# Varying a minibinder against a folate pathway pyrophosphokinase

The starting design was a 73-residue minibinder that sat with its third and fourth helices against loops and helices of its target, 2-amino-4-hydroxy-6-hydroxymethyldihydropteridine pyrophosphokinase from Alphaproteobacteria.

Target sequence: MNRTSILIGIGANLSPDGYATPREGCEAAIASLADLGIDVVAVSPWYETAPVPVSDQPWFNNAVIAATTSMSAADALAALHRVEARFGRIRTVRNAARVLDLDLLDYGGLTYDDDNISIPHPRLHERAFVLLPMRDVAPGYSHPVSGLGIDDLIAALPGDQQIRKAD

Starting binder sequence: MTPEEFERYLAYVERKLGEATDEDMQEFLRYILRNARTSLRARLMLELFARMNPADQLGVAQRFVAQERAAAQ

This is the structural model for those sequences.
Amino acid sequence: MNRTSILIGIGANLSPDGYATPREGCEAAIASLADLGIDVVAVSPWYETAPVPVSDQPWFNNAVIAATTSMSAADALAALHRVEARFGRIRTVRNAARVLDLDLLDYGGLTYDDDNISIPHPRLHERAFVLLPMRDVAPGYSHPVSGLGIDDLIAALPGDQQIRKAD
Amino acid sequence: MTPEEFERYLAYVERKLGEATDEDMQEFLRYILRNARTSLRARLMLELFARMNPADQLGVAQRFVAQERAAAQ
């Protein structure tokens, strides 16, 4: 079977049940990907980012994962949703917000735009919390619609995004 | 990008083309003006270009023209 290179965004600002920190929850989620047919090649450095829109929520931990899979884009997305469901709740909060997000950012450099799947996300080029870690693991990334490389996308980022590399 | 931002960015690019002396910049900006209303690629490039500083803008224009010439071989 042919393997496809994919990029996955991960973000969390709360700890799932059973983990001491949001980062530890994310690391466990990443470790679970192999069992679902997603083979991790690299994980970017972690970034800390302010919530958007501005709120009292804790800052997010964000990274981008380079991986390969033999699954279709639809099946890979479904696998990511299963991981989100597994790691995305805090049982101590009755109406818990989403704890952990996984996004399929790129699937083999192809475009998908239908009711079920949109790759790349229409606002990907606006988001520092995606583009900065993406540059770290995929410096050769080109946006499949514009053809612009990752450095040009970063140069065009809207201002005033509060983001830093984590310690 | 909002419709208001789109028209503002087109006006900016029209002005930039009128001032441009670099041949690659002129070719790139003409591509944008011809295609931004009908091509998602050109529309996205307009948005990205308009947000860059001038040095990055020149680099984008030069890389675009180089890529188009290579594709025509």

The binder's third helix laid Leu44 and Leu48 against the target's His125 and its loop from His143 to Leu148. Further along the binder, Met52 and the fourth helix covered the target's Asp152, Ala155 and Ala156. All structures and outcomes here were computed from models of the interface, and none was measured.

## L48R

Arginine replaced the binder's Leu48, which had nestled among the target's His125, Leu148, Leu153 and Ala156. The mutant ranked far worse than the start. No reliable pose emerged, probably because a long, charged side chain did not fit this largely nonpolar recess.

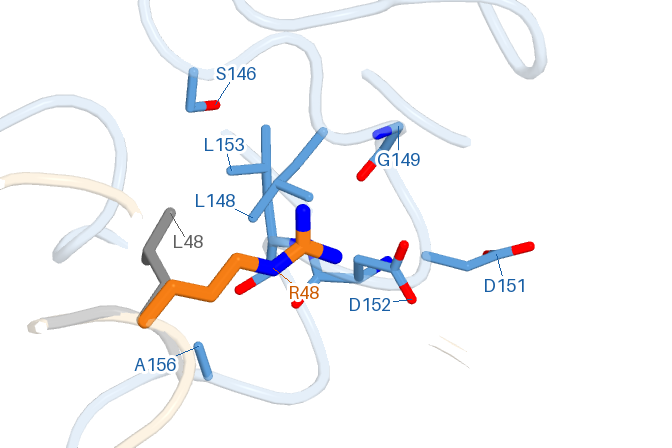
L48R laid onto the earlier pose, with the old side chain gray, the new one orange and target residues, including Leu148, Leu153 and Ala156, blue. Only one of the repeated predictions is pictured each time, with dashes for its possible hydrogen bonds; some don't hold up in repeat predictions, and the text doesn't count them.

## L40N

On the third helix, Leu40, which rested on the target's Val145, became asparagine. The modelled interface improved, and this mutant became the running best. Asn40 only grazed Val145, suggesting that a polar residue suited this edge and that the lost packing was dispensable.

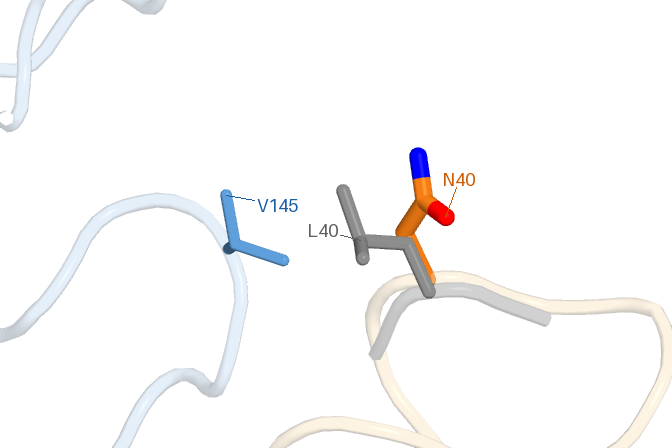
L40N beside the target's Val145.

## M45L

The binder's Met45, lying against the target's Ser146, was changed to leucine. This was predicted to be advantageous and was carried forward. Leu45 kept Ser146 and also reached the target's Leu148. That hydrophobic contact may have outweighed the packing lost by the binder's Arg41 and Leu44.

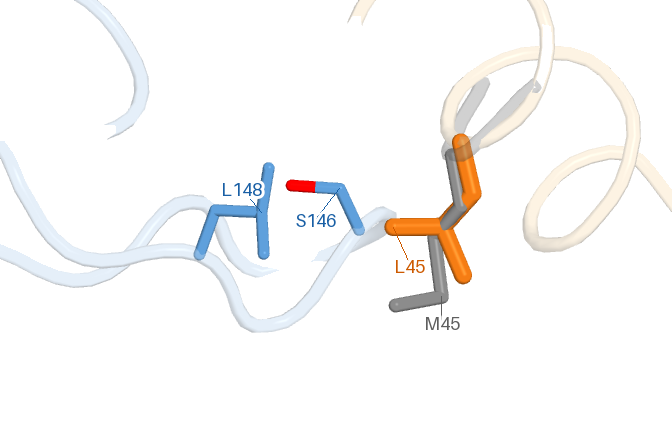
M45L with the target's Ser146 and Leu148.

## L44K

Lysine took the place of the binder's Leu44, which touched the target's His125, Val145 and Ser146. The mutation was predicted to be severely damaging. The binder could not be placed with confidence, perhaps because covering a charge here carried a high desolvation cost.

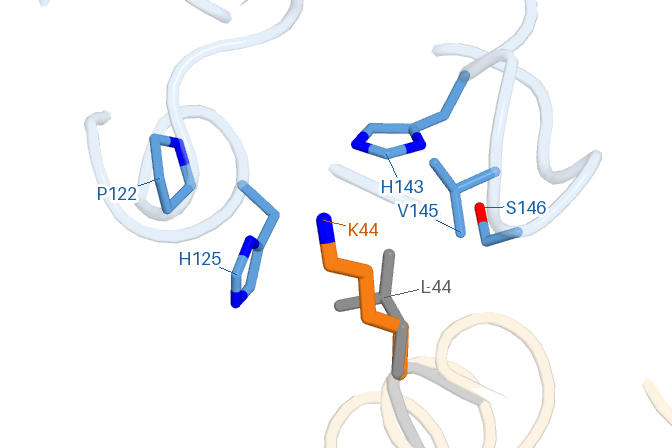
L44K laid onto the earlier pose, near the target's His125, Val145 and Ser146.

## D56P

Early in the fourth helix, Asp56, which leaned on the target's Ala155, became proline. This mutant ranked worse and was set aside. Pro56 still met Ala155, but the binder's Leu48, Arg51 and Met52 each lost some packing, so the proline may have disturbed how its neighbours sat.

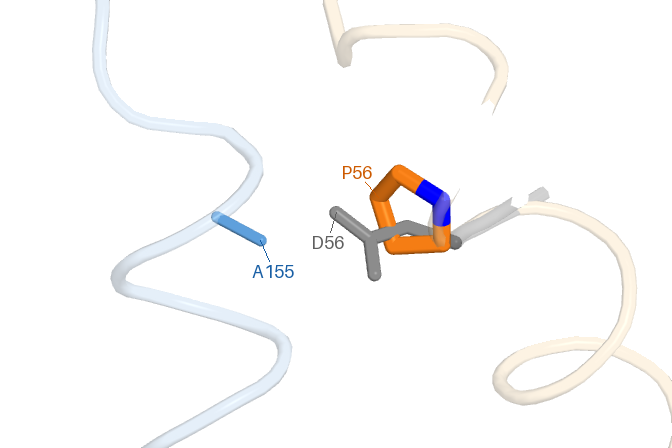
D56P next to the target's Ala155.

## L45S

The binder's Leu45, spanning the target's Ser146 and Leu148, was shortened to serine. The modelled interface deteriorated sharply. Ser45 only brushed Ser146, and contacts gained elsewhere apparently could not make up for losing its hold on Leu148.

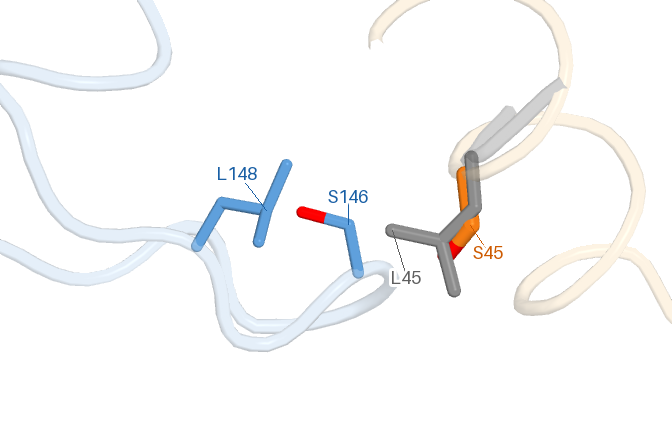
L45S with the target's Ser146 and Leu148.

## L45E

The same leucine, against the target's Ser146 and Leu148, was next exchanged for glutamate. The result ranked far below the running best. It had no dependable pose, plausibly because a carboxylate made a poor partner for nonpolar Leu148.

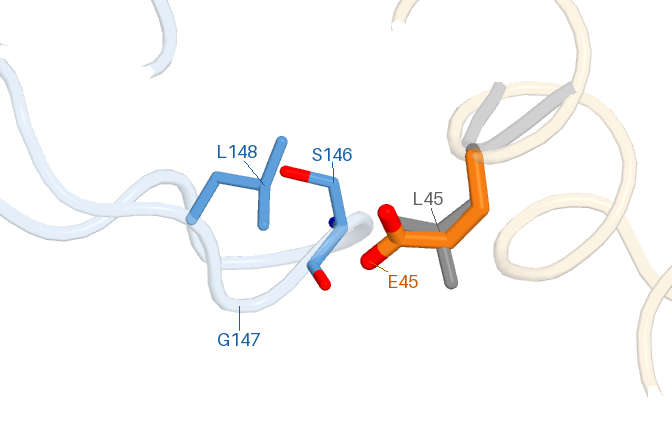
L45E laid onto the earlier pose, beside the target's Ser146, Gly147 and Leu148.

## M52F/V60M

Phenylalanine replaced the binder's loop residue Met52, which contacted the target's Asp152 and Ala156, while methionine replaced its Val60, which contacted the target's Leu148 and Asp152. Together they were predicted to be highly damaging. No convincing complex formed. Added bulk may have crowded the target helix, though neither mutation could be blamed separately.

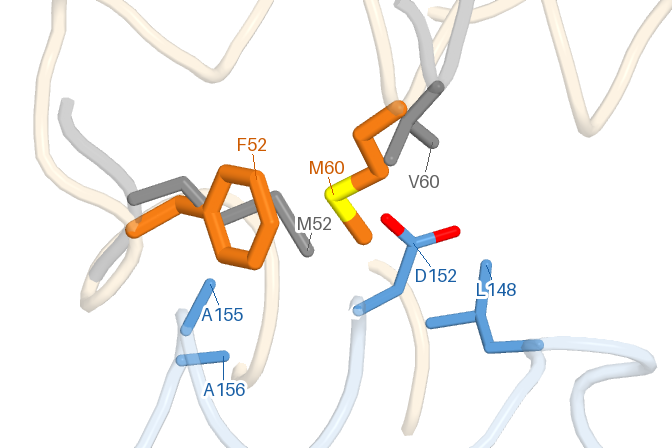
M52F/V60M with the target's Leu148, Asp152, Ala155 and Ala156.

## L48A/D56P

Here the binder's Leu48, set among the target's His125, Leu148, Leu153 and Ala156, became alanine, and its Asp56, on the target's Ala155, became proline. The pair ranked far better and gave the new running best.

Ala48 only skimmed Leu148 and Ala156, and Pro56 hardly reached Ala155. Some nearby packing was lost, but the binder's Arg51 gained a salt bridge to the target's Glu126, and its Arg41 and Met52 regained the target's Ser146 and Ala155, respectively. Because D56P alone had ranked worse on the same background, the alanine made the difference, at least alongside proline. A smaller side chain may have let the helix settle more favorably.

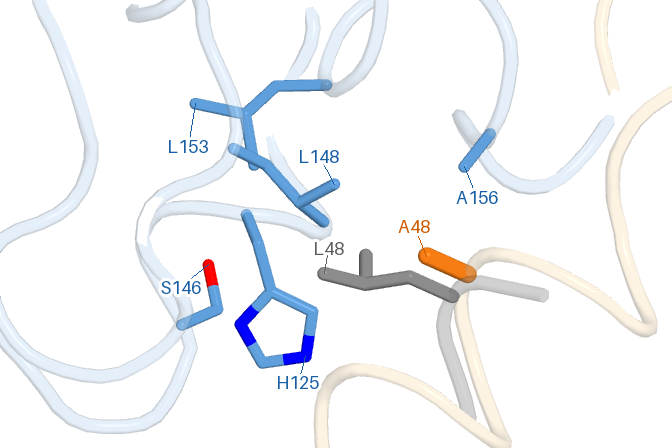
L48A among the target's His125, Leu148, Leu153 and Ala156.

## L44N

The binder's Leu44, still against the target's His125, Val145 and Ser146, was mutated to asparagine. The modelled interface deteriorated greatly. Asn44 made only glancing contact with the target's His143, Val145 and Ser146, and was probably too polar to substitute for leucine.

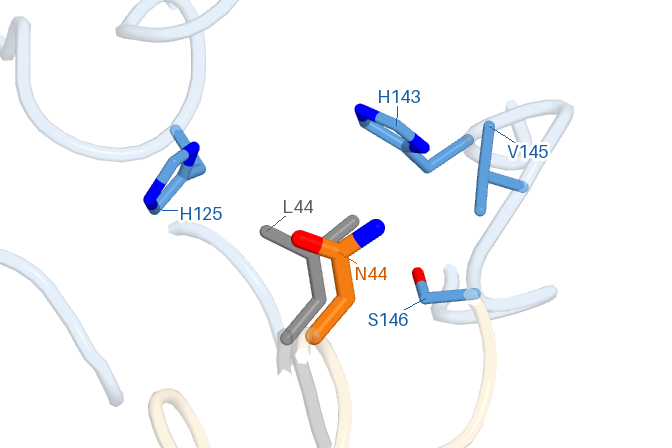
L44N with the target's His125, His143, Val145 and Ser146.

## M52Q

Glutamine was substituted for the binder's Met52, which now covered the target's Ala155 and Ala156. This mutant ranked far worse. Its placement was uncertain, and since the two side chains are similar in size, polarity against the alanine methyl groups was the likelier problem.

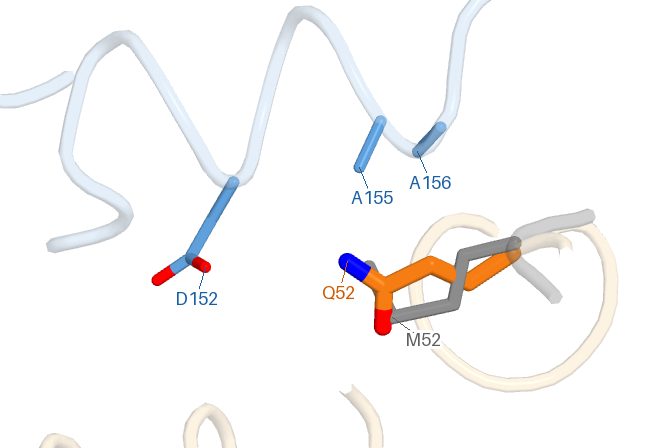
M52Q near the target's Asp152, Ala155 and Ala156.

## R41M

On the third helix, Arg41 lay along the target's Val145 and Ser146 and was changed to methionine. The prediction was strongly damaging, with no trustworthy pose. Arg41 had shown no salt bridge to the target, so its contacts did not readily explain so large a loss.

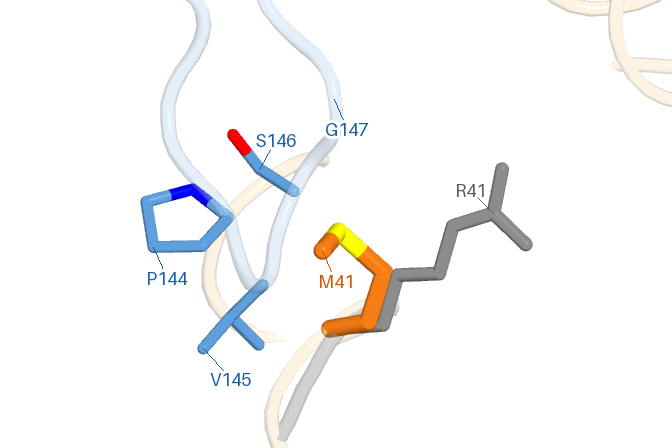
R41M laid onto the earlier pose, by the target loop from Pro144 to Gly147.

## L44V

Valine was tried in place of the binder's Leu44, the partner of the target's His125, Val145 and Ser146. It ranked far worse. Val44 retained only Ser146, which the binder's Arg41 no longer packed against. Hydrophobicity without leucine's reach seemed insufficient.

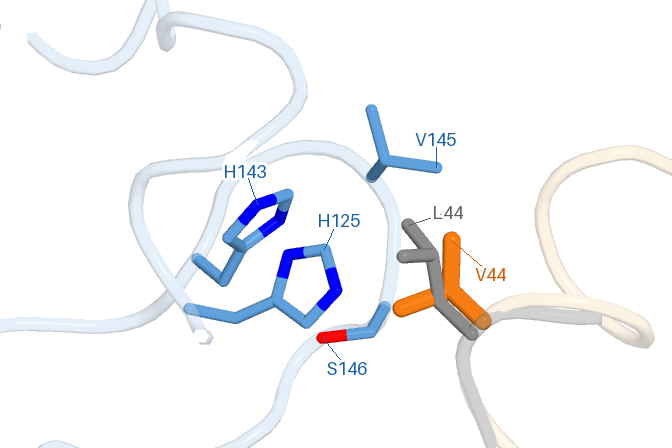
L44V facing the target's His125, His143, Val145 and Ser146.

## A48S

The binder's Ala48, lightly touching the target's Leu148 and Ala156, became serine. The modelled interface deteriorated, and alanine stayed. Ser48 made the same faint contacts, so the cost may have come from a hydroxyl in nonpolar surroundings or from serine's lower helix propensity.

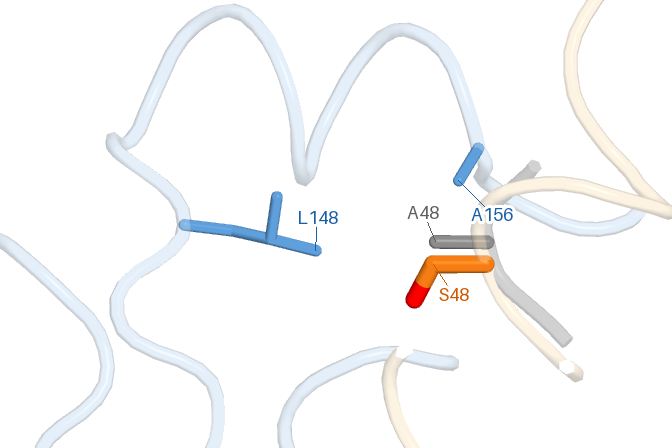
A48S with the target's Leu148 and Ala156.

## L45Y

Tyrosine replaced the binder's Leu45, which by now packed only against the target's Leu148. This was predicted to be very damaging. Tyr45 contacted the target's Ser146 and Leu148 and even hydrogen-bonded to the Ser146 backbone, but the pose shifted, suggesting that the ring was too large for the site.

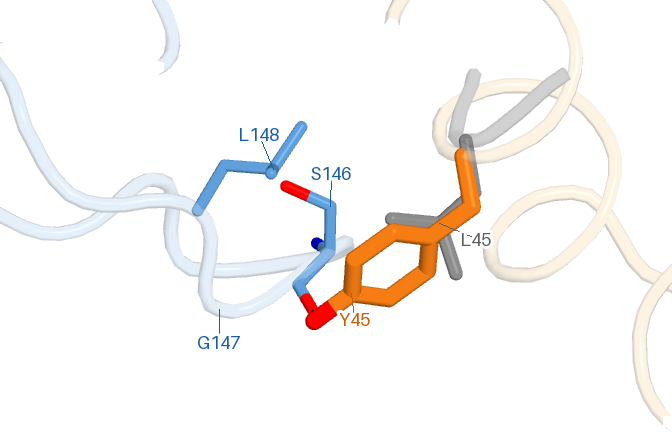
L45Y beside the target's Ser146, Gly147 and Leu148.

## R51L

The binder's Arg51, which paired with the target's Glu126 and rested on its Ala156, became leucine. The mutant ranked much worse. Leu51 scarcely reached the target's Ala156 and Pro158, and the missing salt bridge was the likely cause.

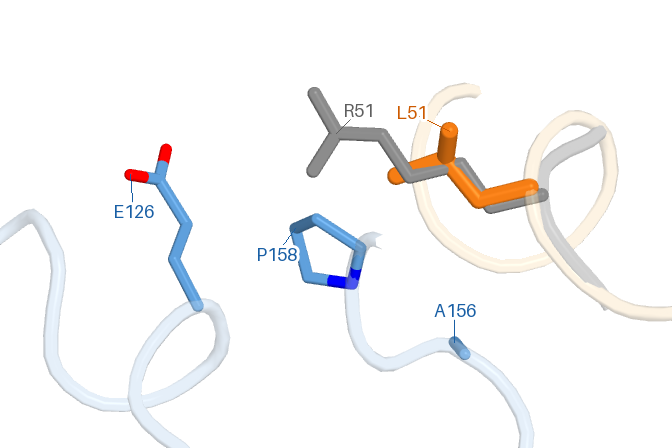
R51L with the target's Glu126, Ala156 and Pro158.

## R51P

Proline was then put in place of the same arginine, the partner of the target's Glu126 and Ala156. The modelled interface deteriorated steeply. Pro51 just grazed Ala156 and offered no charge to Glu126, and it may also have strained the end of the third helix.

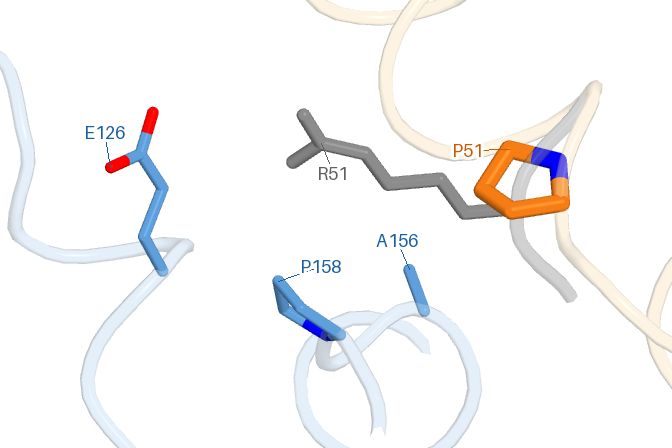
R51P near the target's Glu126, Ala156 and Pro158.

## A48L/P56T

The binder's Ala48, close to the target's Leu148 and Ala156, returned to leucine, while its Pro56, close to the target's Ala155, became threonine. This combination ranked far worse than the running best. Leu48 recovered its original packing and Thr56 brushed the target's Asp152 and Ala155, but the binder's Arg51 lost its salt bridge. That fitted the idea that bulk at position 48 hindered seating, although the threonine may have contributed.

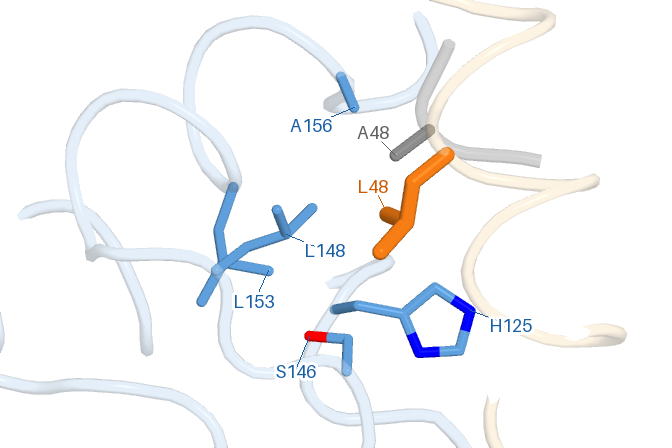
A48L among the target's His125, Leu148, Leu153 and Ala156.

## L40N/M45L/L48A/D56P

The best design overall carried these four mutations. It ranked far better than the start, and its interface was predicted with confidence.

Final binder sequence: MTPEEFERYLAYVERKLGEATDEDMQEFLRYILRNARTSNRARLLLEAFARMNPAPQLGVAQRFVAQERAAAQ

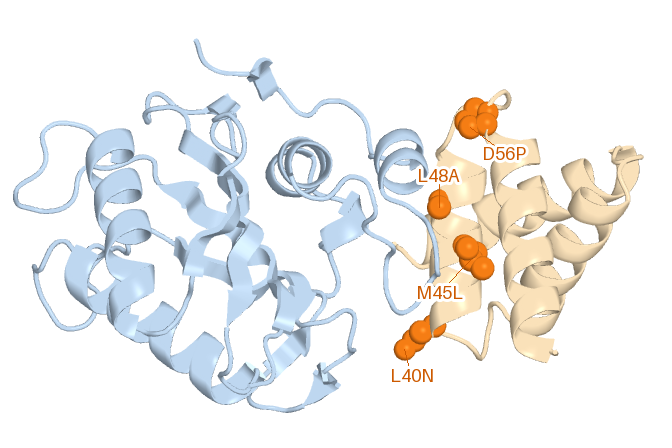
The whole final complex, with the target pale blue, the binder pale orange and the side chains that differ from the start as orange spheres.

Against this target, the predictions favored nonpolar side chains of closely matched size: the binder's Leu44 on the target's His125, Val145 and Ser146, its Leu45 on the target's Leu148, and its Met52 over the target's Ala155 and Ala156. They also preferred arginine at binder position 41, asparagine at 40 and a small alanine at 48, tested only with proline at 56.

Polar contacts completed the modelled interface. The binder's Arg51 and Arg63 formed salt bridges with the target's Glu126 and Asp152, respectively, while its Glu47 hydrogen-bonded to the target's His125 and its Gln67 to the target's Gly147 backbone. Of these four, only Arg51 was varied.

The predictions argued against polar or charged side chains at binder positions 44, 45, 48 and 52, a shorter one at 44, an aromatic ring at 45, bulk at 48, and giving up the arginine at 41 or 51. They appeared to favor a well-seated helix over extensive packing by any single residue.